Substitutions in a minibinder against a Bacteroidota outer membrane protein

The target is an outer membrane protein beta-barrel domain-containing protein from Bacteroidota.

Target sequence: MKHALTALLFAITLSAFGQASVAYYPFNNLITVSTNADRAFWVDARVQTNTVFGSLSTTICPMVNVARKAQVNYYTGLGVRFNALNGIDDRDVLEGYSLHVGVRIKPLLMVPNLRVAFELAPYSRKDFKTGNLQSFLGLVYQFSKK

Starting binder sequence: DEVKELLKFMLKFAGLNIPWSIDDDDDVTVSITQFDPDDDDDDDENYPPKKLMMKILRILLDLYN

Folding the sequences together gives this model.
Amino acid sequence: MKHALTALLFAITLSAFGQASVAYYPFNNLITVSTNADRAFWVDARVQTNTVFGSLSTTICPMVNVARKAQVNYYTGLGVRFNALNGIDDRDVLEGYSLHVGVRIKPLLMVPNLRVAFELAPYSRKDFKTGNLQSFLGLVYQFSKK
Amino acid sequence: DEVKELLKFMLKFAGLNIPWSIDDDDDVTVSITQFDPDDDDDDDENYPPKKLMMKILRILLDLYN
């Protein structure tokens, strides 16, 4: 409950600047908020929805749209994953790094605020000894789109 | 067209997870799972948000036929 309220407040704050999006990725249990993803450069903030207090992970991802088309944006970016709760326990806050390559589409031109996102994102822990490659599939709502 | 092919690709590769490790002292196998990369979270049979997402993609793909 507290996490949903925090994500809502964050999304409302970004929407006040008029060019923000929110997304939900059910296969990865992520909620994200981003700056305007239609610009060449944008930033995505990702929070895991299924973590309990021992493992609240956040990822900040600067992104670049490498191809922008009428219905499709192809993007790539970098991510840094951290857990602020680790600072309470005197553990490293930084967890690892990721690369992101993905696409966001407008599947319904009559509803351009609704997007579908698909992404491949290799992740490595900061020691480069463990990690995983995941696909991300989600729904995106872009606020304040004319 | 391009959106139709992307929707097909999304349906095919949804939920992919491939963990890797160098320092795992036990038998680490590269596991390729597409239906349930998050199943380590307990009971996930027919988890409604995943099913809904796949249904939405199929409906969207049908609109492009």

Nothing here rests on measurement; every structure and every effect on binding is a computed prediction.

1. Problem: Binder Ser21, in the first strand, grazes target Lys129 and Thr130, while binder Lys50, in the second helix, rests against target Pro26 and Phe27. Is the Ser21Asn/Lys50His variant predicted to bind more strongly or more weakly than the starting design? Solution: More weakly, so the starting design remains the running best. Asn21 settles against target Thr130, but His50 keeps only Phe27. A compact ring may cover this loop less well than lysine's long chain, though the two substitutions cannot be judged separately.

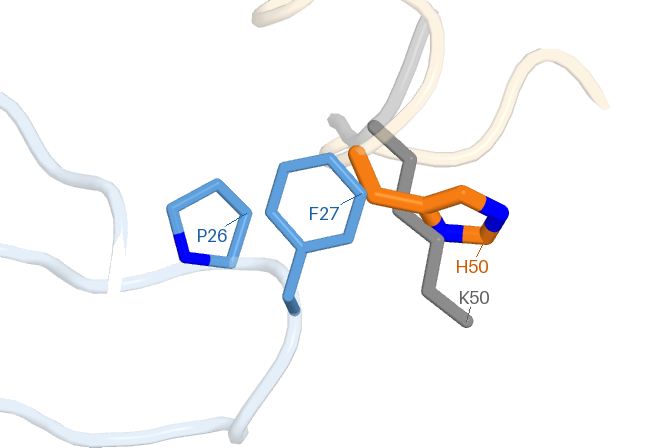
Lys50His beside target Pro26 and Phe27, with the old side chain gray, the new one orange and target residues blue. In every panel, a dashed line is a polar contact in that particular model; only those that persist from model to model count as bonds in the text.

2. Problem: Binder Glu2, in the first helix, forms a salt bridge with target Lys69, hydrogen-bonds to Tyr74 and touches Val72. Binder Tyr47, in the second helix, brushes target Asn29. Evaluate the predicted effect of Glu2Leu/Tyr47Val on affinity. Solution: No discernible effect is predicted, and the running best stays. Leu2 retains only target Val72, and Val47 makes no lasting contact. The lost polar interactions may be worth little, as is common where water competes for them.

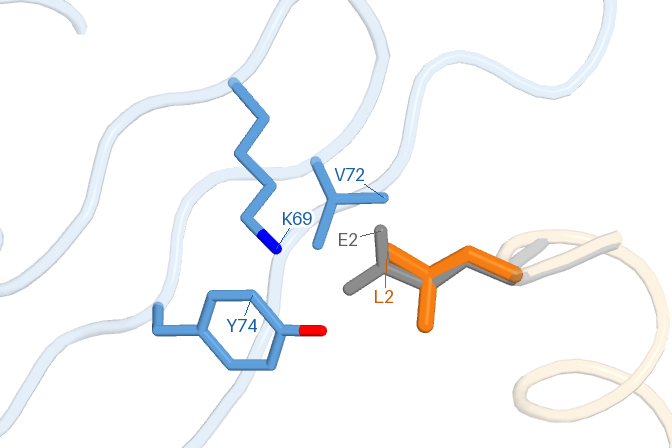
Glu2Leu with target Lys69, Val72 and Tyr74.

3. Problem: Binder Ser21 lies just within reach of target Lys129 and Thr130. What's the likely effect of Ser21Gln? Solution: Likely no real change, and it is not kept. The longer glutamine leans on target Thr130 without a predicted benefit. This tolerance hints that Lys50His was the costlier substitution in step 1, although glutamine is not asparagine.

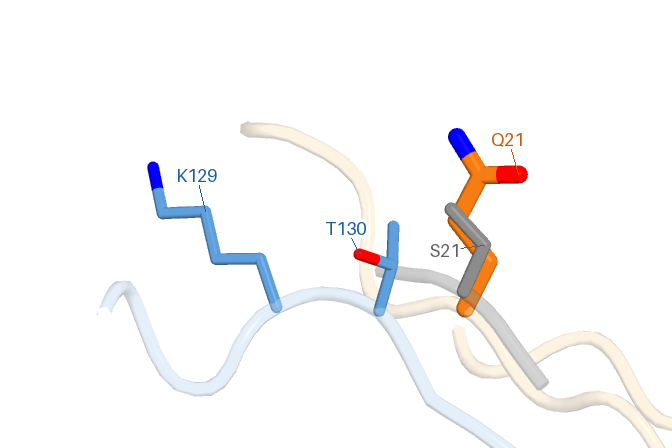
Ser21Gln with target Lys129 and Thr130.

4. Problem: Binder Pro48, early in the second helix, has no persistent contact with the target. Is Pro48Glu predicted to strengthen or weaken the complex? Solution: It strengthens the modelled complex and becomes the running best. Glu48 also stays clear of the target, so contacts do not explain the gain. Glutamate favors helices and restores the backbone NH that proline lacks, which may steady this one.

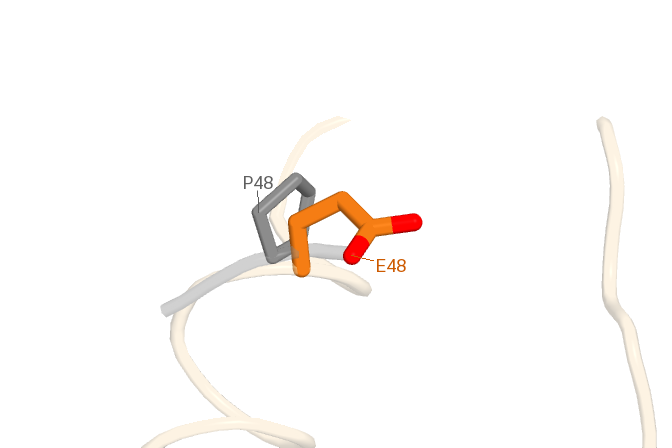
Pro48Glu, with no target residue close enough to be drawn.

5. Problem: Binder Leu16, in the first strand, hydrogen-bonds through its backbone to target Ser135. Could you tell me whether the Leu16Arg variant is expected to lose or gain affinity? Solution: It loses predicted affinity and is set aside. Arg16 keeps those bonds, but binder Phe13 and Gly15 lose theirs to target Ser135, and binder Leu6 parts from target Tyr74. Leucine may help hold the turn from helix to strand in a way that a polar side chain cannot.

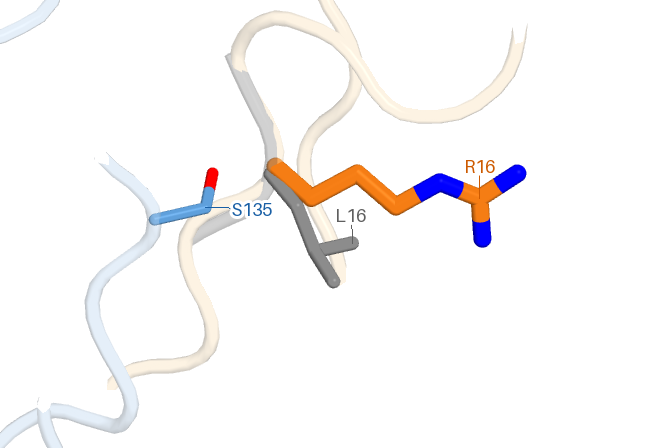
Leu16Arg with target Ser135.

6. Problem: Binder Pro19, in the first strand, skims target Gly131 and Asn132, and binder Pro49, in the second helix, skims target Tyr24 and Pro26. Does Pro19Glu/Pro49Asp strengthen predicted binding? Solution: Yes, predicted binding strengthens, and both are carried forward. Glu19 remains peripheral, whereas Asp49 hydrogen-bonds to target Tyr24 and sits against that ring and Pro26. Binder Asn46 gains a hydrogen bond to the target Pro26 backbone, and binder Asn17 switches its bond from target Asn132 to Gln134. The new contacts plausibly help, but so might removing a proline from the strand.

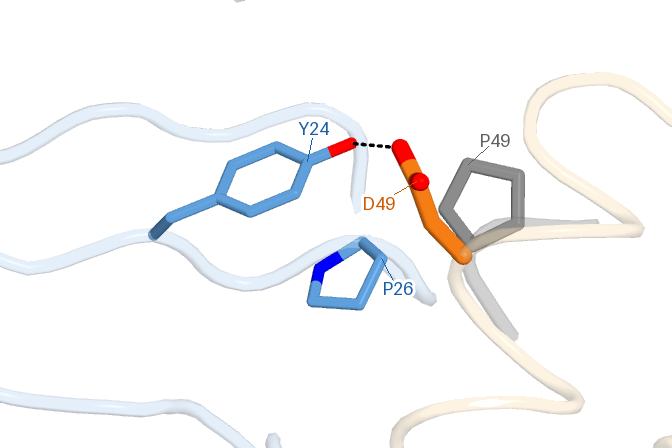
Pro49Asp with target Tyr24 and Pro26.

7. Problem: Neither binder Asp1, at the amino terminus, nor binder Ser31, in the second strand, stays in touch with the target. Is the Asp1Asn/Ser31Val variant a stronger or weaker predicted binder than the running best? Solution: Stronger in the prediction, so it takes over as the running best. Neither new residue engages the target, leaving the gain unexplained by contacts. Valine's preference for strands may firm up the binder's fold, or shedding a negative charge may help.

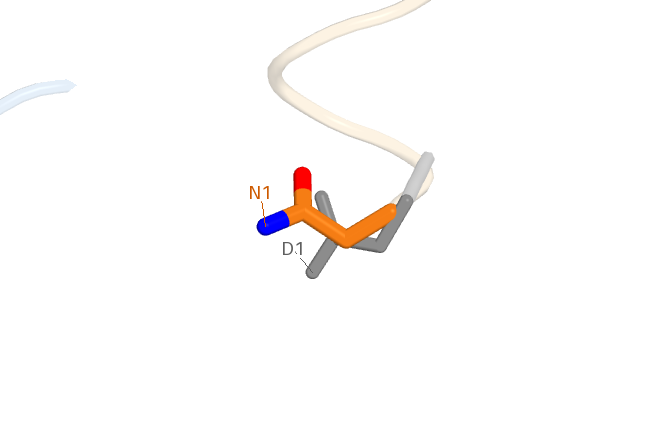
Asp1Asn, with no target residue near enough to appear.

8. Problem: Binder Val3, in the first helix, lies against target Gln71. Evaluate the effect of Val3Ile on computed affinity. Solution: Computed affinity is essentially unchanged, and the running best keeps valine. Isoleucine's extra carbon brings target Val72 and Ile105 within reach as well. The nonpolar patch accommodates it, but wider contact alone brings no evident reward.

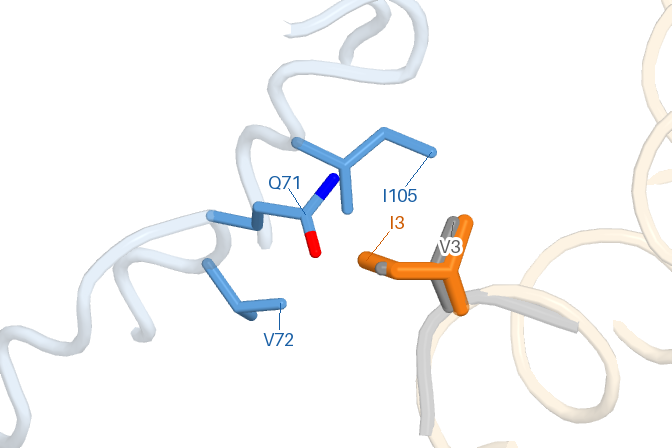
Val3Ile with target Gln71, Val72 and Ile105.

9. Problem: Binder Ala14, in the loop after the first helix, touches target Phe27. In the first strand, Ser21 grazes target Lys129 and Thr130, and Ile22 pairs its backbone with target Lys129. Binder Glu45, in a later loop, hydrogen-bonds to target Asn50. What's the likely effect of Ala14Tyr/Ser21Thr/Ile22Gln/Glu45Asp? Solution: Likely a loss in binding, so none is kept. Tyr14, Thr21 and Gln22 largely preserve the old contacts, while the shorter Asp45 lets go of target Asn50. Binder Asp24 gains a salt bridge to target Lys129, but binder Trp20 loses target Ser124 and binder Met53 loses target Pro26. A bulky tyrosine may nudge its neighbors, though no single cause is isolated.

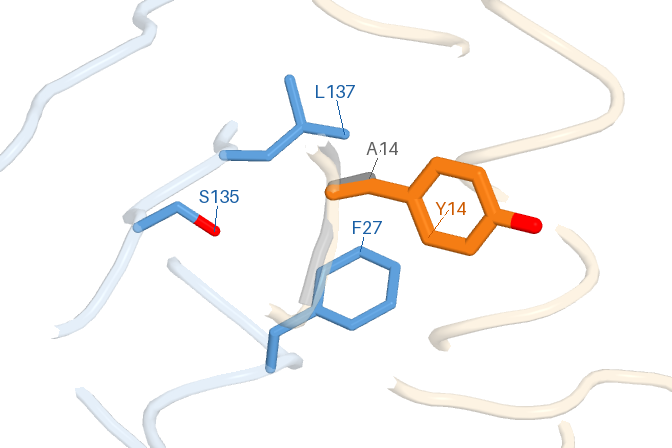
Ala14Tyr with target Phe27, Ser135 and Leu137.

10. Problem: Binder Val3 touches target Gln71, binder Asp26 in the second strand has no regular target partner, and binder Glu45 bonds to target Asn50. Binder Met53, in the second helix, covers target Pro26, Phe27, Leu137, Gly138 and Leu139. Is Val3Ile/Asp26Gly/Glu45Pro/Met53Tyr predicted to strengthen or weaken the complex? Solution: It strengthens the predicted complex, and all four enter the running best. Tyr53 keeps methionine's partners and adds target Tyr24, hydrogen-bonding to its backbone. Ile3 again reaches target Val72 and Ile105, while Gly26 and Pro45 stay off the target. Tyrosine is an appealing explanation, with a ring for the nonpolar surface and a hydroxyl for its edge. Val3Ile was neutral alone, but the glycine and proline could also contribute.

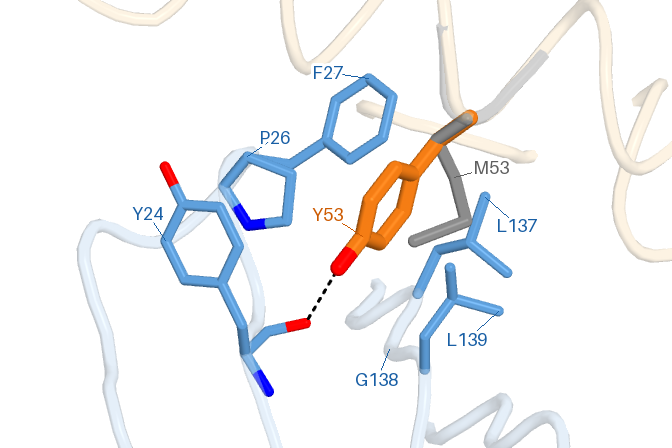
Met53Tyr with target Tyr24, Pro26, Phe27 and Leu137 to Leu139.

11. Problem: Binder Ile3 meets target Gln71, Val72 and Ile105, and binder Ala14 lightly touches target Phe27 and its surroundings. Binder Asp49 and Tyr53 both hydrogen-bond to target Tyr24. Please tell me whether Ile3Val/Ala14Pro/Asp49Ala/Tyr53Met is expected to lose or gain affinity. Solution: It is expected to lose affinity, and the running best stands. Val3 retreats to target Gln71, and Pro14 rests on target Phe27. Ala49 and Met53 make neither bond to target Tyr24, and binder Asn46 releases target Pro26. Loosening of this polar network is a plausible cause, though the proline may share the blame.

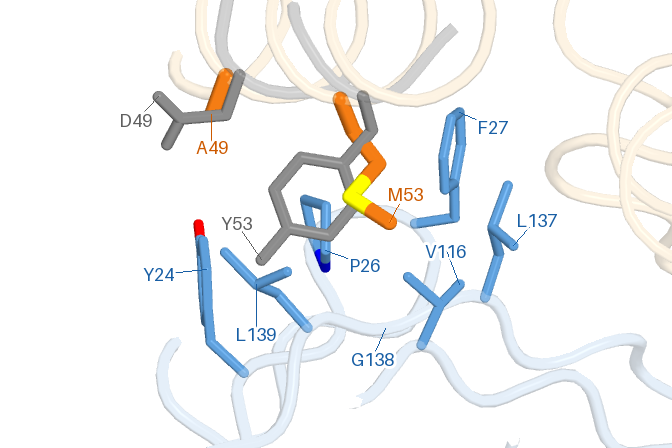
Tyr53Met and Asp49Ala with target residues including Tyr24, Pro26, Phe27 and Leu137.

12. Problem: Binder Phe9, in the first helix, lies against target Phe118. Does Phe9Leu strengthen predicted binding? Solution: No, predicted binding stays about the same, and phenylalanine is retained. Leu9 still reaches target Phe118, which suggests that a sizable nonpolar side chain is enough here, aromatic or not.

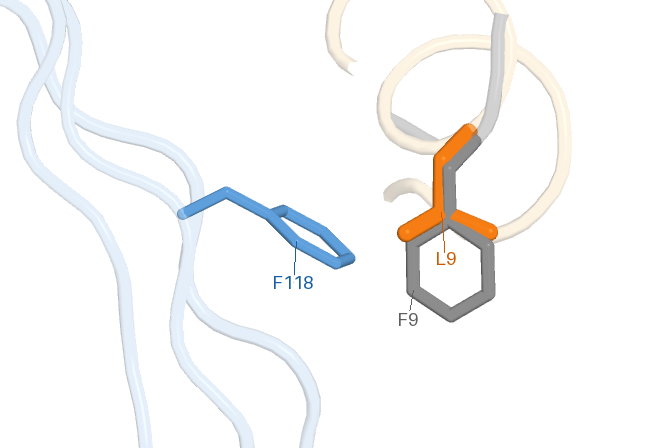
Phe9Leu with target Phe118.

13. Problem: Binder Ala14 sits loosely by target Phe27, Phe118, Ser135 and Leu137, and the binder Leu16 backbone bonds to target Ser135. Binder Phe35, in a loop, and Lys50 both touch target Phe27, with Lys50 also on Pro26. Is Ala14Leu/Leu16Asn/Phe35Gln/Lys50Arg a stronger or weaker predicted binder than the running best? Solution: Far weaker in the prediction, and it is discarded. The binder cannot be placed reliably, so new contacts are unknown. Crowding at position 14 and the exchange of nonpolar side chains for polar ones at 16 and 35 are possible causes, none tested alone here.

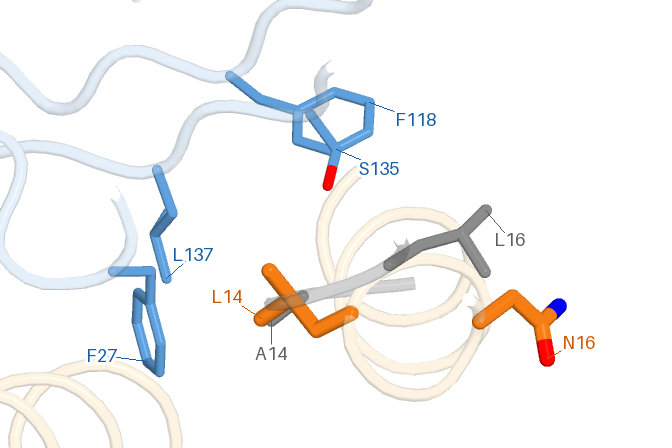
Ala14Leu and Leu16Asn with target Phe27, Phe118, Ser135 and Leu137.

14. Problem: In the first helix, binder Leu6 nestles against target Val72, Tyr74 and Val103, and binder Leu7 against target Ile105. Binder Phe35 and Lys50 flank target Phe27. Evaluate the predicted effect of Leu6Lys/Leu7Met/Phe35Tyr/Lys50Ala on affinity. Solution: Predicted affinity falls sharply, and the running best is unchanged. Met7, Tyr35 and Ala50 keep their predecessors' partners. Lys6 loses target Val103 and hydrogen-bonds to Tyr74, while binder Glu2 loses its hold on target Lys69 and Tyr74. Since Glu2 seemed dispensable in step 2, a charge on this nonpolar patch is the likelier culprit, although the other substitutions may add to the cost.

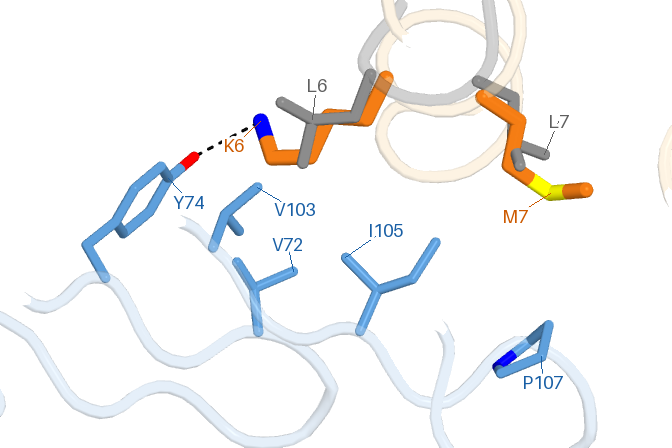
Leu6Lys and Leu7Met with target Val72, Tyr74, Val103, Ile105 and Pro107.

15. Problem: Binder Asn46, in the second helix, hydrogen-bonds to target Asn29 and the Pro26 backbone. Binder Tyr53 spans the target surface from Tyr24 to Leu139. What's the likely effect of Asn46Asp/Tyr53Met? Solution: Likely a loss in binding, and the pair is dropped. Asp46 holds only target Asn29, probably because a carboxylate cannot donate a hydrogen bond to a backbone carbonyl. Met53 keeps the nonpolar patch but gives up target Tyr24, and binder Asp49 slips off target Pro26. Either substitution could be responsible.

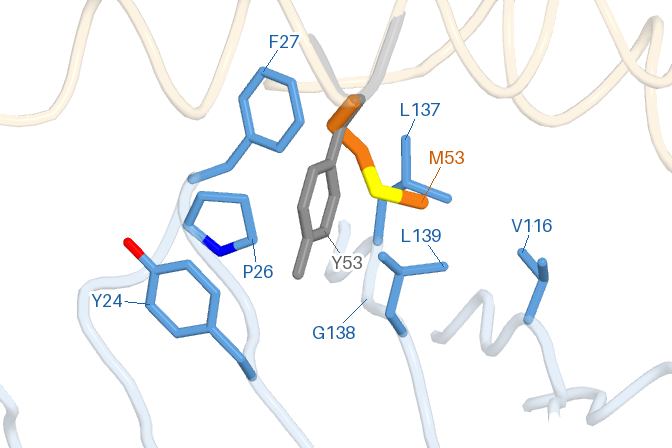
Tyr53Met with target residues including Tyr24, Pro26, Phe27 and Leu137.

16. Problem: Binder Leu60, late in the second helix, presses against target Pro107 and Leu108. Is Leu60Arg predicted to strengthen or weaken the complex? Solution: It greatly weakens the predicted complex and is rejected. No dependable binding arrangement emerges. As the only substitution, it points clearly to this position: a long, charged side chain probably cannot be buried against these nonpolar residues, and it may also disturb the binder's own packing.

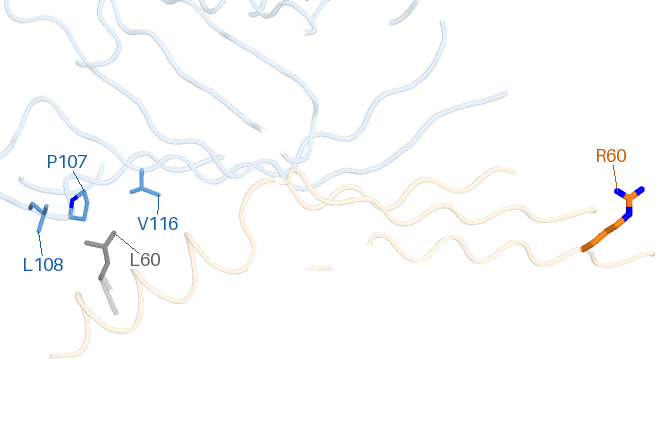
Leu60Arg laid onto the earlier design's pose, with target Pro107, Leu108 and Val116.

17. Problem: Binder Trp20, in the first strand, lies across target Ser124 and Phe128 through Asn132, pairing its backbone with Gly131. Binder Asp49 bonds to target Tyr24 and touches Pro26. I'd be thankful to know whether Trp20Glu/Asp49Val is expected to lose or gain affinity. Solution: It loses predicted affinity, so the running best holds. Glu20 keeps only the backbone bond, and Val49 only target Pro26. Binder Tyr53 also stops resting on target Tyr24. Losing the broad indole surface probably matters, but both sites suffer at once.

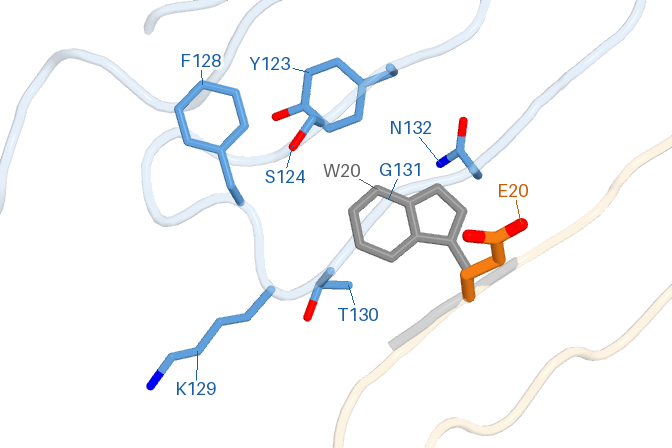
Trp20Glu with target Tyr123, Ser124 and Phe128 to Asn132.

18. Problem: Binder Asn46 bonds to target Pro26 and Asn29, while binder Tyr53 bonds to the target Tyr24 backbone and covers the adjacent nonpolar patch. Does Asn46Gly/Tyr53Ala strengthen predicted binding? Solution: No, predicted binding gets weaker, and neither is adopted. Gly46 has no stable contact, Ala53 only brushes target Pro26, Phe27 and Leu137, and binder Asp49 loses target Pro26. These small residues presumably leave the site underfilled, and glycine may also loosen the helix.

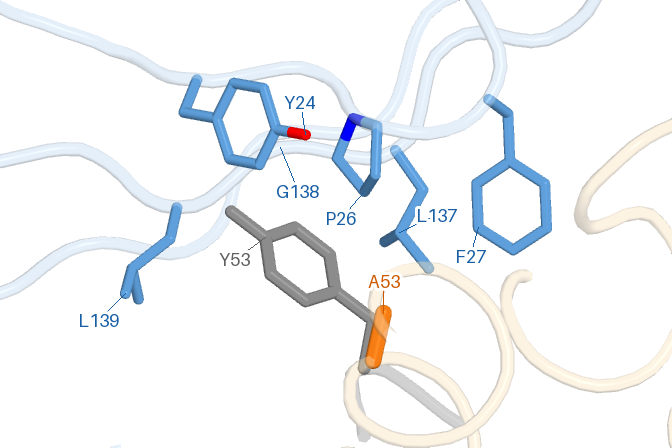
Tyr53Ala with target Tyr24, Pro26, Phe27 and Leu137 to Leu139.

The best design overall comes from step 10. It carries Asp1Asn/Val3Ile/Pro19Glu/Asp26Gly/Ser31Val/Glu45Pro/Pro48Glu/Pro49Asp/Met53Tyr and is predicted, with a confidently modelled interface, to bind far better than the starting design.

Final binder sequence: NEIKELLKFMLKFAGLNIEWSIDDDGDVTVVITQFDPDDDDDDDPNYEDKKLYMKILRILLDLYN

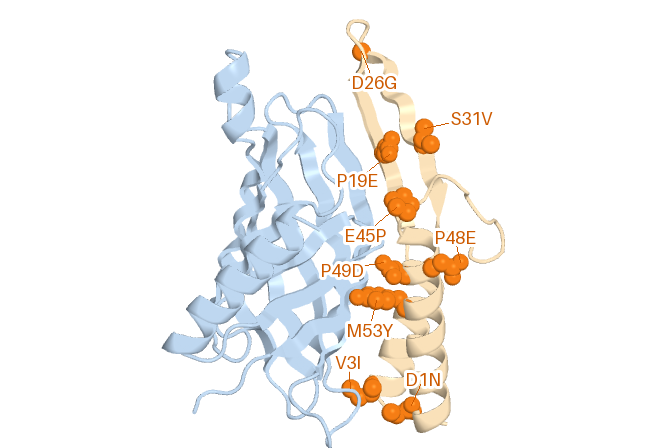
The whole final complex, with the target pale blue, the binder pale orange and the side chains that differ from the start as orange spheres.

For this target, the predictions favor a binder strand that pairs its backbone with target Lys129, Gly131, Leu133 and Ser135, with leucine at binder position 16 and a broad tryptophan at 20. They favor nonpolar helix faces alongside it: binder Leu6, Leu7 and Met10 over target Val72, Val103, Ile105 and Val116, phenylalanine or leucine at 9 against target Phe118, and binder Leu60 against target Pro107 and Leu108.

Around target Tyr24, Pro26 and Phe27, they favor side chains that combine close packing with hydrogen bonding, namely binder Asn46, Asp49 and Tyr53, with Phe35 and Lys50 also covering target Phe27. That evidence comes from grouped substitutions. Binder positions 2, 3 and 21 appear more forgiving, and changes away from the interface, such as replacing Pro48, can improve predicted binding.

The clearest things to avoid are arginine at binder positions 16 and 60. The predictions also argue, less directly, against charge at 6 or 20, against replacing Ala14 with something larger, and against giving up the hydrogen-bonding side chains at 46, 49 and 53.